The target is a DinB-like domain-containing protein from a Dehalococcoidia bacterium, possibly a single domain of it: MTEADSVASLLEQIGAEQRRLRGLLTGRDPSLLAGRTPAGKWSVAENVRHLLFAEQAHLGRLLPGGPQWSTLGLPPTGMQRQERFRAMASAAPSIEDVFDAWSVAHASTRELAGRDTEEVRKALTRNLKHLRSHVTLIERLLRVRAGR

The starting design is a 93-residue minibinder: QEVDIEELAFFITDVGFEFDDVDDELWDLIDELAEELLEVDGDEEAIVEALIEYLTPEMLKVLKDELKDNGEEGMAALAEEAYEEAKRQERRR

This is the structural model for those sequences.
């Protein structure tokens, strides 16, 4: 009986959440995915872009050469003001392009499967918790918008 | 308005992204803060105390700004309270 998740298990859980989220959003009216809330909260699409960025930020730093930033990710607002992230800030990709880029990024991070260390497990756990929190937020946003 | 602890926890992770020099020790502190916040069950005084304990004034200012930029006015007010108290503590030292 395993008392803690292995690196391989954590990578599979992250991939499973990504696939579940893709299934949830595929085929939805783009107007439900776009646009910030009246309060200024990120849209569904912005949240998905942020999840791509976050996987690269948490896990890409553990790969040779560090994060290989996709221009389709969305960093935190403060980072968007930095010149090196300005291309990300101005991008407006389709949700399908974001998921395709995220699949490529996740395939790269699966190389960590052979490094079952505390450092790698902590980074994966941090990413998985962050991912699940955003998925919960996305589901909430979809229920509110669909109810109109 | 009740504080959404799960949202606060991921904003704290986002603060870590904004600093280029976050090492493993600082990431461990960020992880510990996020975990502690999930256990505090929305007690605002405990939230502010945890923020002060784990984050530098510079990180607290970034957190406040990120929360405000994302429409999280209630949580931004807690981060600002933590920032102001942390600055007061610096002056006493």
């Amino acid at each position: 009986m395993t008392e803690a998740d292995s690196v391989a298990s954590l990578l599979e859980q992250i991939g499973a959440e990504q696939r579940r989220l893709r299934g949830l959003l595929t085929g939805r009216d783009p107007s439900l995915l776009a646009g910030r809330t009246p309060a200024g909260k990120w849209s569904v699409a912005e949240n998905v872009r942020h999840l791509l960025f976050a996987e690269q930020a948490h896990l890409g730093r553990l790969l040779p050469g560090g994060p290989q930033w996709s221009t389709l990710g969305l960093p935190p607002t403060g980072m968007q003001r930095q010149e090196r992230f300005r291309a990300m800030a101005s991008a407006a990709p389709s949700i399908e392009d974001v998921f395709d880029a995220w699949s490529v990024a996740h395939a790269s991070t699966r190389e960590l499967a052979g490094r079952d260390t505390e450092e790698v497990r902590k980074a994966l756990t941090r990413n998985l918790k962050h991912l699940r929190s955003h998925v919960t937020l996305i589901e909430r946003l979809l229920r509110v918008r669909a109810g109109r | 308005q009740e504080v959404d602890i799960e949202e606060l926890a991921f904003f704290i992770t986002d603060v870590g992204f904004e600093f280029d020099d976050v090492d493993d020790e600082l990431w461990d502190l960020i992880d510990e803060l996020a975990e502690e916040l999930l256990e505090v069950d929305g007690d605002e005084e405990a939230i502010v105390e945890a923020l002060i304990e784990y984050l530098t004034p510079e990180m607290l200012k970034v957190l406040k700004d990120e929360l405000k930029d994302n429409g999280e006015e209630g949580m931004a007010a807690l981060a600002e309270e933590a920032y102001e108290e942390a600055k007061r503590q610096e002056r006493r030292r």

The site combines target histidines H50, H58, H130 and H134 with a nonpolar patch at F53, A54 and A57, the P76–M79 segment and a loop bearing K41 and W42. Binder helix 1 lies against the histidines and the patch, helix 4 meets target P76–G78, and acidic residues of helix 2 pair with target R61, K122 and R126. All structures and changes in binding are computed, and none has been checked by experiment. In each round a script makes replacements in the parent sequence, the best design up to that point.

In round 1, E66A/N70Q is expected to be a much weaker binder than the starting design. E66, on binder helix 4, rests against target P76 and T77 and hydrogen-bonds to the backbone of T77 and G78, while binder N70 only grazes the target. Alanine cannot make those bonds, which may contribute, but the variant has no reliable modelled pose.

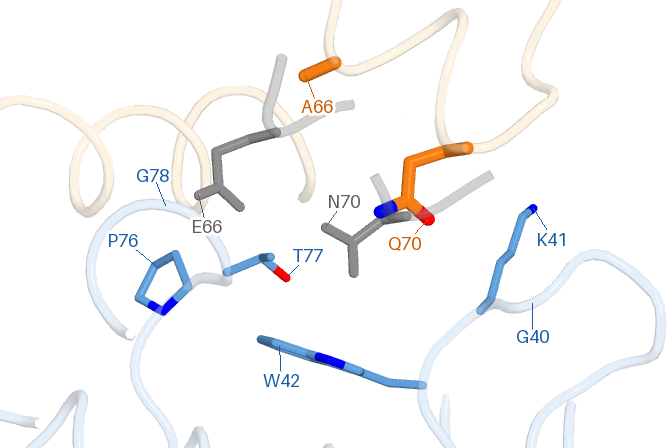
E66A/N70Q near target W42 and P76–G78, with old side chains in gray, new ones in orange and target residues in blue. The close-ups each come from a single predicted structure, whose polar contacts are dashed; the text goes by what most predictions agree on, which may be fewer bonds.

In round 2, E18I/E66Q comes out far behind in the prediction. Binder E18, on helix 1, lies against target P76, G78 and M79, so both replacements remove a negative charge beside the same segment. The variant cannot be placed with confidence, and its new contacts are unknown.

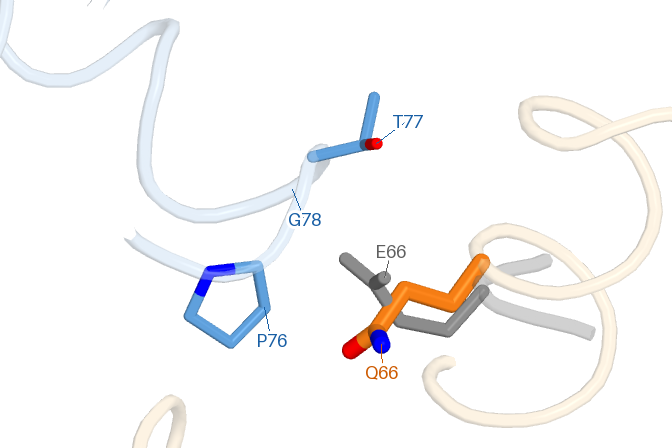
E66Q beside target P76, T77 and G78.

Round 3 introduces D24N/N70Y, which is predicted to be very harmful. D24, on binder helix 2, forms a salt bridge with target R61, although it also lies near the like-charged E119. Asparagine gives up that bridge, and tyrosine may crowd the target loop around W42. Without a trustworthy pose, neither explanation can be checked.

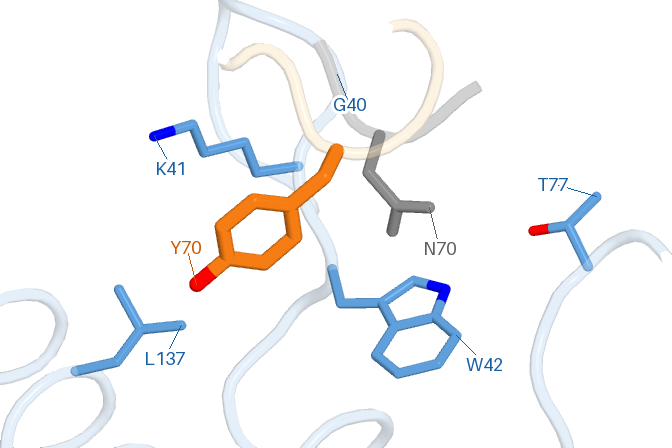
N70Y with target G40, K41, W42 and T77.

In round 4, F10M/N70H outperforms the parent sequence in silico and is carried forward. On helix 1, M10 keeps the phenylalanine's packing against target S133 and H134 but not L137. H70 now packs against target W42, which asparagine scarcely reached. Elsewhere, binder E7 loses its salt bridge to target R140, and binder D31 its packing on target R126. Contact between the histidine and tryptophan rings could outweigh these losses, though a better fit of the flexible methionine is also possible.

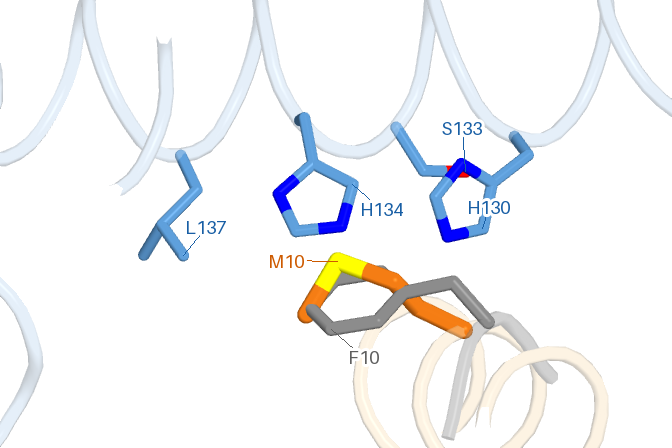
F10M among target H130, S133, H134 and L137.

Round 5, D31W/G71W, underperforms badly in silico. D31 on binder helix 2 pairs with target R126, and the loop residue G71 just brushes target A39. Removing a salt bridge and putting a large ring in place of a flexible glycine could each be costly. No dependable pose emerges.

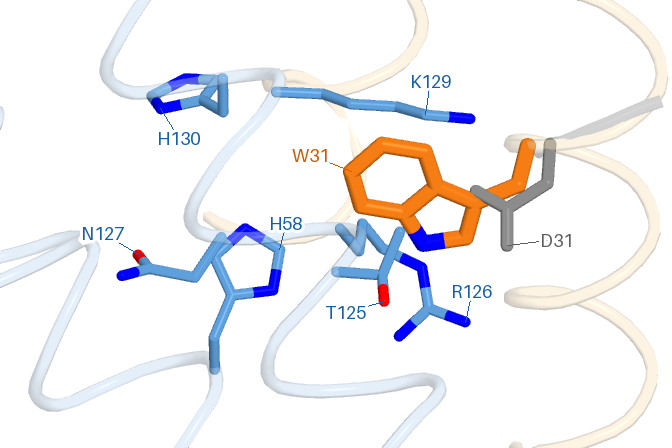
D31W laid onto the earlier design's pose, near target R126, K129 and H130.

In round 6, E7F/E72L is expected to be a far weaker binder. Binder E7, on helix 1, and E72, in a loop, both form salt bridges with target K41. The variant's placement is uncertain, but neither nonpolar side chain can offer that lysine an opposite charge.

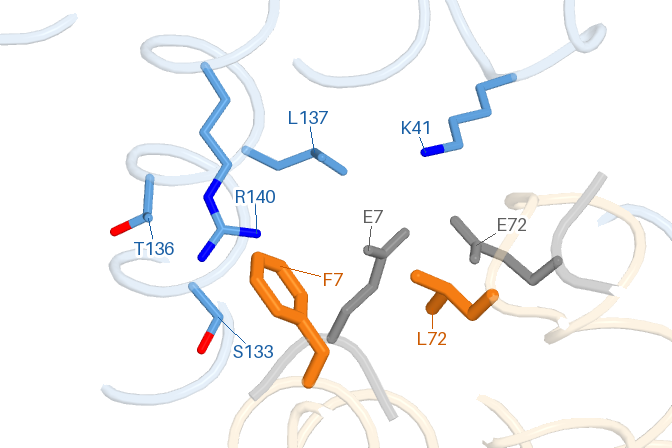
E7F/E72L with target K41, L137 and R140.

The round 7 pair, D14L/G71Y, is predicted to be strongly harmful. D14, on binder helix 1, hydrogen-bonds to target H50 and H130 and touches P76. Leucine has a similar shape but would leave those histidines without this polar partner. Losing the loop glycine may also matter, and the modelled complex is too uncertain to tell.

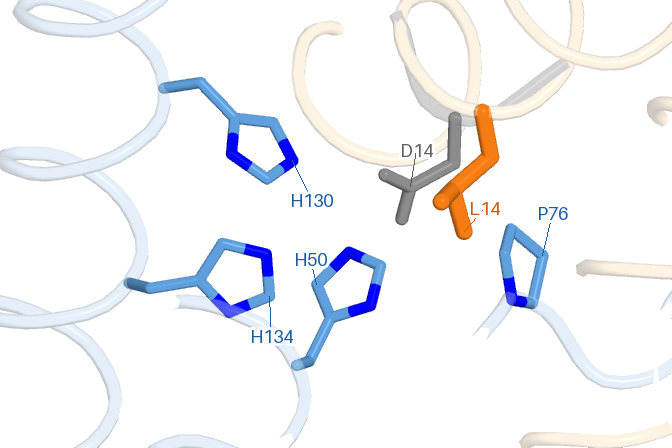
D14L laid onto the earlier design's pose, among target H50, P76, H130 and H134.

In round 8, Q1S/D20L comes out ahead in the prediction and becomes the parent sequence. Binder position 1 makes no lasting target contact before or after. Position 20, in the loop following helix 1, trades a salt bridge with target R84 for packing on W69, and binder F17 gains contact with target H50. Leucine plausibly extends the nonpolar surface next to F17, although its effect is not separated from that of Q1S.

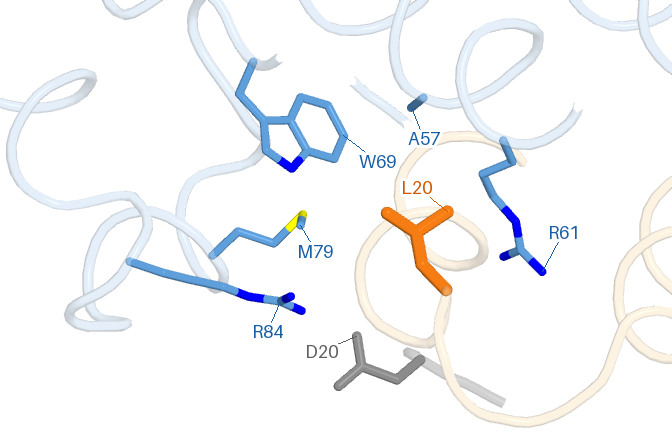
D20L with target W69, M79 and R84.

Round 9 brings E66Y/D69H, which underperforms by a wide margin in silico. On helix 4, H69 preserves the hydrogen bond and packing that D69 makes with target T77. Y66 still lies against target P76 and T77 but loses the backbone hydrogen bonds, and binder E18 leaves P76. Packing alone seems a poor substitute for those bonds.

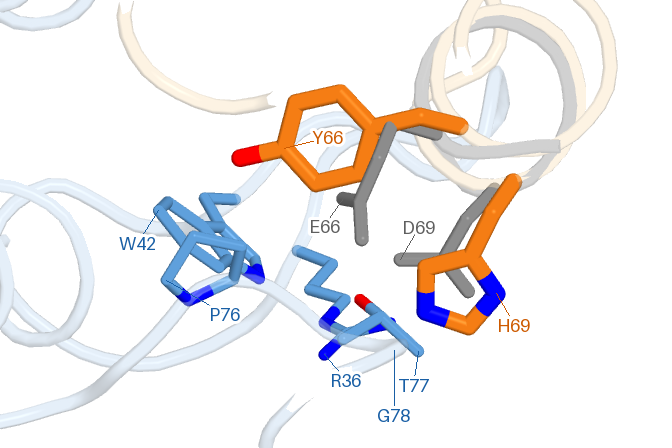
E66Y/D69H beside target W42 and P76–G78.

In round 10, E66Q/D69S is expected to be a much weaker binder. S69 retains the contacts with target T77. Q66 bonds to the backbone of target T77 but not G78 and loses its packing, while binder E18 again loses target P76. A neutral amide may be unable to match a carboxylate in accepting hydrogen bonds from consecutive backbone NH groups.

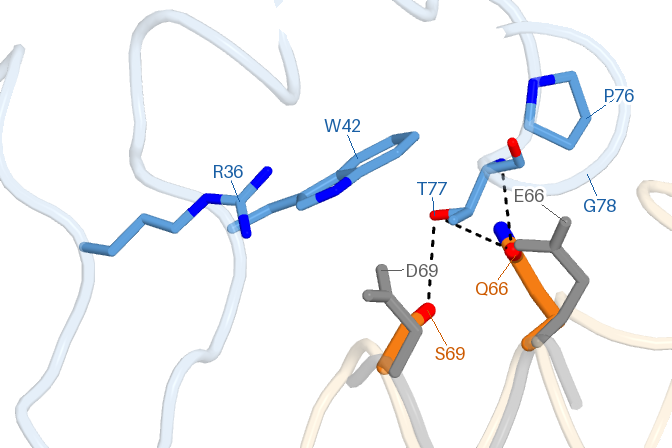
E66Q/D69S next to target P76, T77 and G78.

Round 11, I5V/D69Q, is predicted to be helpful, and both replacements are kept. Position 5, on helix 1, has no stable target contact in either form. Q69 packs on target T77 without the aspartate's hydrogen bond, and binder E66 gains a hydrogen bond to that threonine. Removing a neighbouring negative charge may let E66 settle more favorably, though V5 could contribute indirectly.

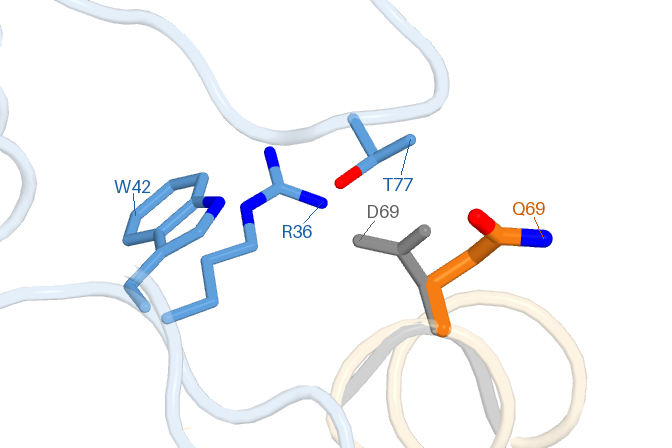
D69Q with target R36, W42 and T77.

In round 12, F17I/E66Y comes out far behind in the prediction. The F17 ring on binder helix 1 spans the target's nonpolar patch, P76, H50, H58 and H130, whereas the smaller isoleucine no longer reaches H50 or H130. Y66 keeps its packing but none of the glutamate's hydrogen bonds. Binder D14 and E18 also lose target P76, and binder E7 loses target K41, suggesting a wider loosening.

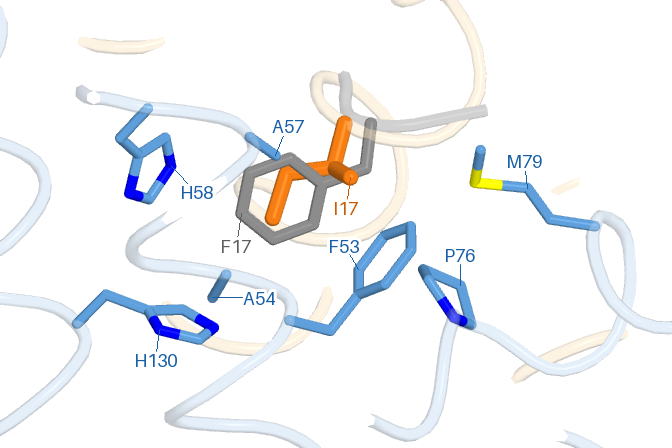
F17I among target F53, A54, A57, H58 and H130.

Round 13, V62L/Q69D, underperforms in silico. Position 62, on helix 4, makes no persistent target contact either way, and the restored D69 still packs on target T77. However, binder E66 loses the hydrogen bond gained in round 11 and binder E18 loses target P76, consistent with an indirect cost of aspartate at position 69.

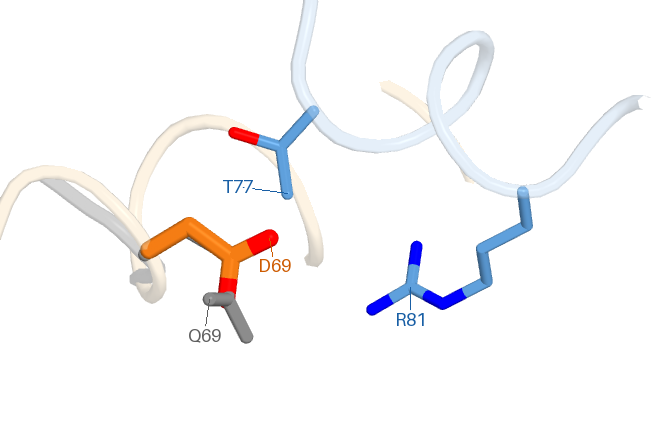
Q69D beside target T77 and R81.

In round 14, L26N/Q69D is predicted to be harmful. D69 again keeps its packing on target T77, but binder E7, F17 and E18 lose target K41, H50 and P76, respectively. Position 26 does not steadily engage the target, so any effect of asparagine probably arises within binder helix 2, where it is less helix-favoring than leucine.

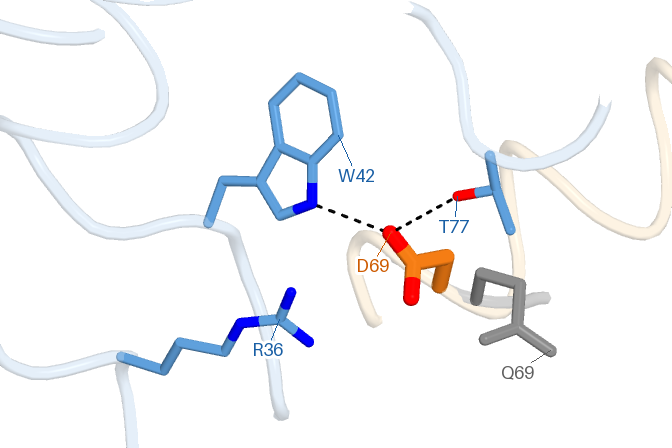
Q69D with target R36, W42 and T77.

The round 15 variant, E35I/H70W, is expected to be a far weaker binder. Position 35, on helix 2, gives up a glancing contact with target K129, and W70 packs on target W42 as histidine did. These local changes hardly explain the size of the drop. The larger ring may shift the binder, since its E7 loses target K41, its E18 loses P76 and its E66 loses a hydrogen bond to T77.

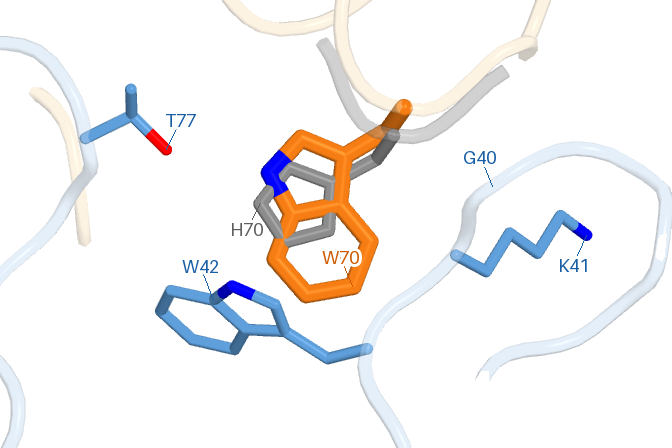
H70W near target G40, K41, W42 and T77.

In round 16, L20M/E66D comes out behind in the prediction. In the current parent sequence, L20 rests on target M79 and F85; methionine contacts target W69 instead. D66 keeps the charge but, being a methylene shorter, only skims target T77 and G78. Binder E7 and E18 lose target K41 and P76, and separating binder D24 from target E119 apparently does not compensate.

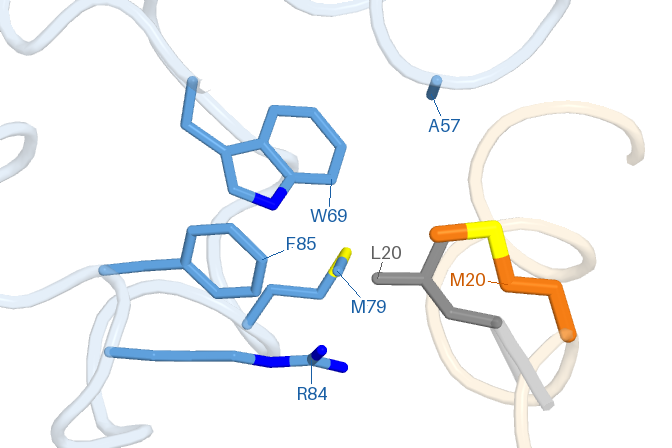
L20M among target W69, M79 and F85.

Round 17, D28E/E66L, is predicted to be very harmful. Lengthening the acid at position 28 of helix 2 forfeits its salt bridge with target K122, and L66 makes only faint contact with target P76 and T77. Binder E18 and Q69 gain hydrogen bonds to the target's M79 backbone and T77, respectively, but these seem insufficient, and binder E7 and E18 again lose target K41 and P76.

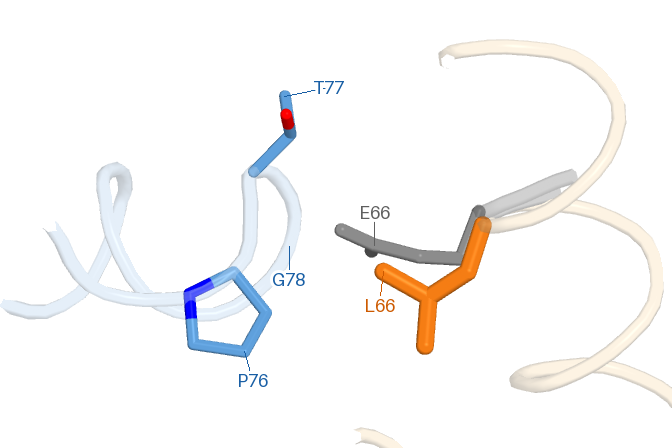
E66L beside target P76, T77 and G78.

In round 18, F17N/E66D underperforms the parent sequence in silico. N17 exchanges the ring's broad packing for contact with target A57 and a hydrogen bond to H58, while D66 scarcely reaches target P76–G78. Binder E18 loses target G78. A new hydrogen bond from binder E6 to target S133 and packing of binder T13 on target H58 may soften the loss.

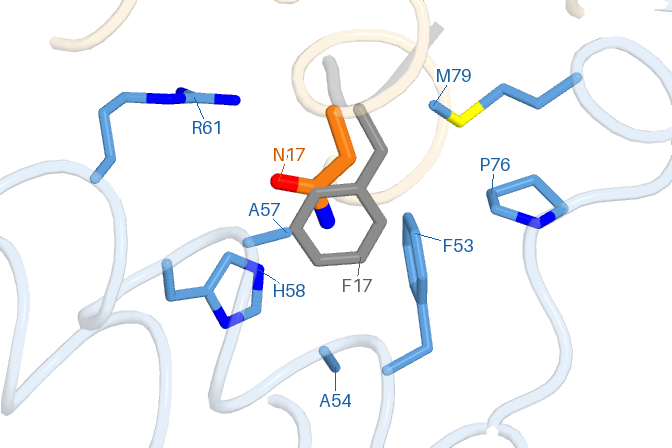
F17N among target F53, A54, A57 and H58.

The best design is that of round 11, which carries Q1S/I5V/F10M/D20L/D69Q/N70H. It has a confidently modelled interface and is expected to be a much stronger binder than the starting design. Its sequence is: SEVDVEELAMFITDVGFEFLDVDDELWDLIDELAEELLEVDGDEEAIVEALIEYLTPEMLKVLKDELKQHGEEGMAALAEEAYEEAKRQERRR

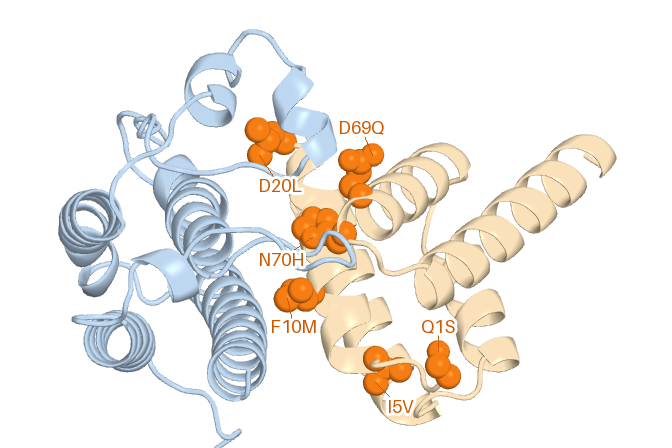
The final complex, with the target in pale blue, the binder in pale orange and side chains that differ from the start as orange spheres.

The predictions favor a binder that combines well-placed carboxylates with moderate nonpolar packing, although every replacement was paired with another and individual roles remain inferred. The most consistent preference is for glutamate at binder position 66, long enough to hydrogen-bond to the target backbone at T77 and G78. Every variant with a neutral residue there falls far behind, and those with aspartate fall behind by less. On helix 1, the favored arrangement is aspartate at 14 for target H50 and H130, an aromatic ring at 17 over the nonpolar patch, and glutamate at 18 against target P76, a contact missing from many losing variants.

Around this core, the predictions favor methionine at binder position 10 against target S133 and H134, leucine at 20 near target M79 and F85, neutral glutamine at 69 on target T77, and histidine at 70 on target W42. They also favor keeping the acids at binder positions 7, 72, 24, 28 and 31 opposite the target's lysines and arginines. They disfavor exchanging hydrogen-bonded acids for hydrophobic residues, shrinking F17, returning to aspartate at 69, and placing tyrosine or tryptophan at 70 or 71.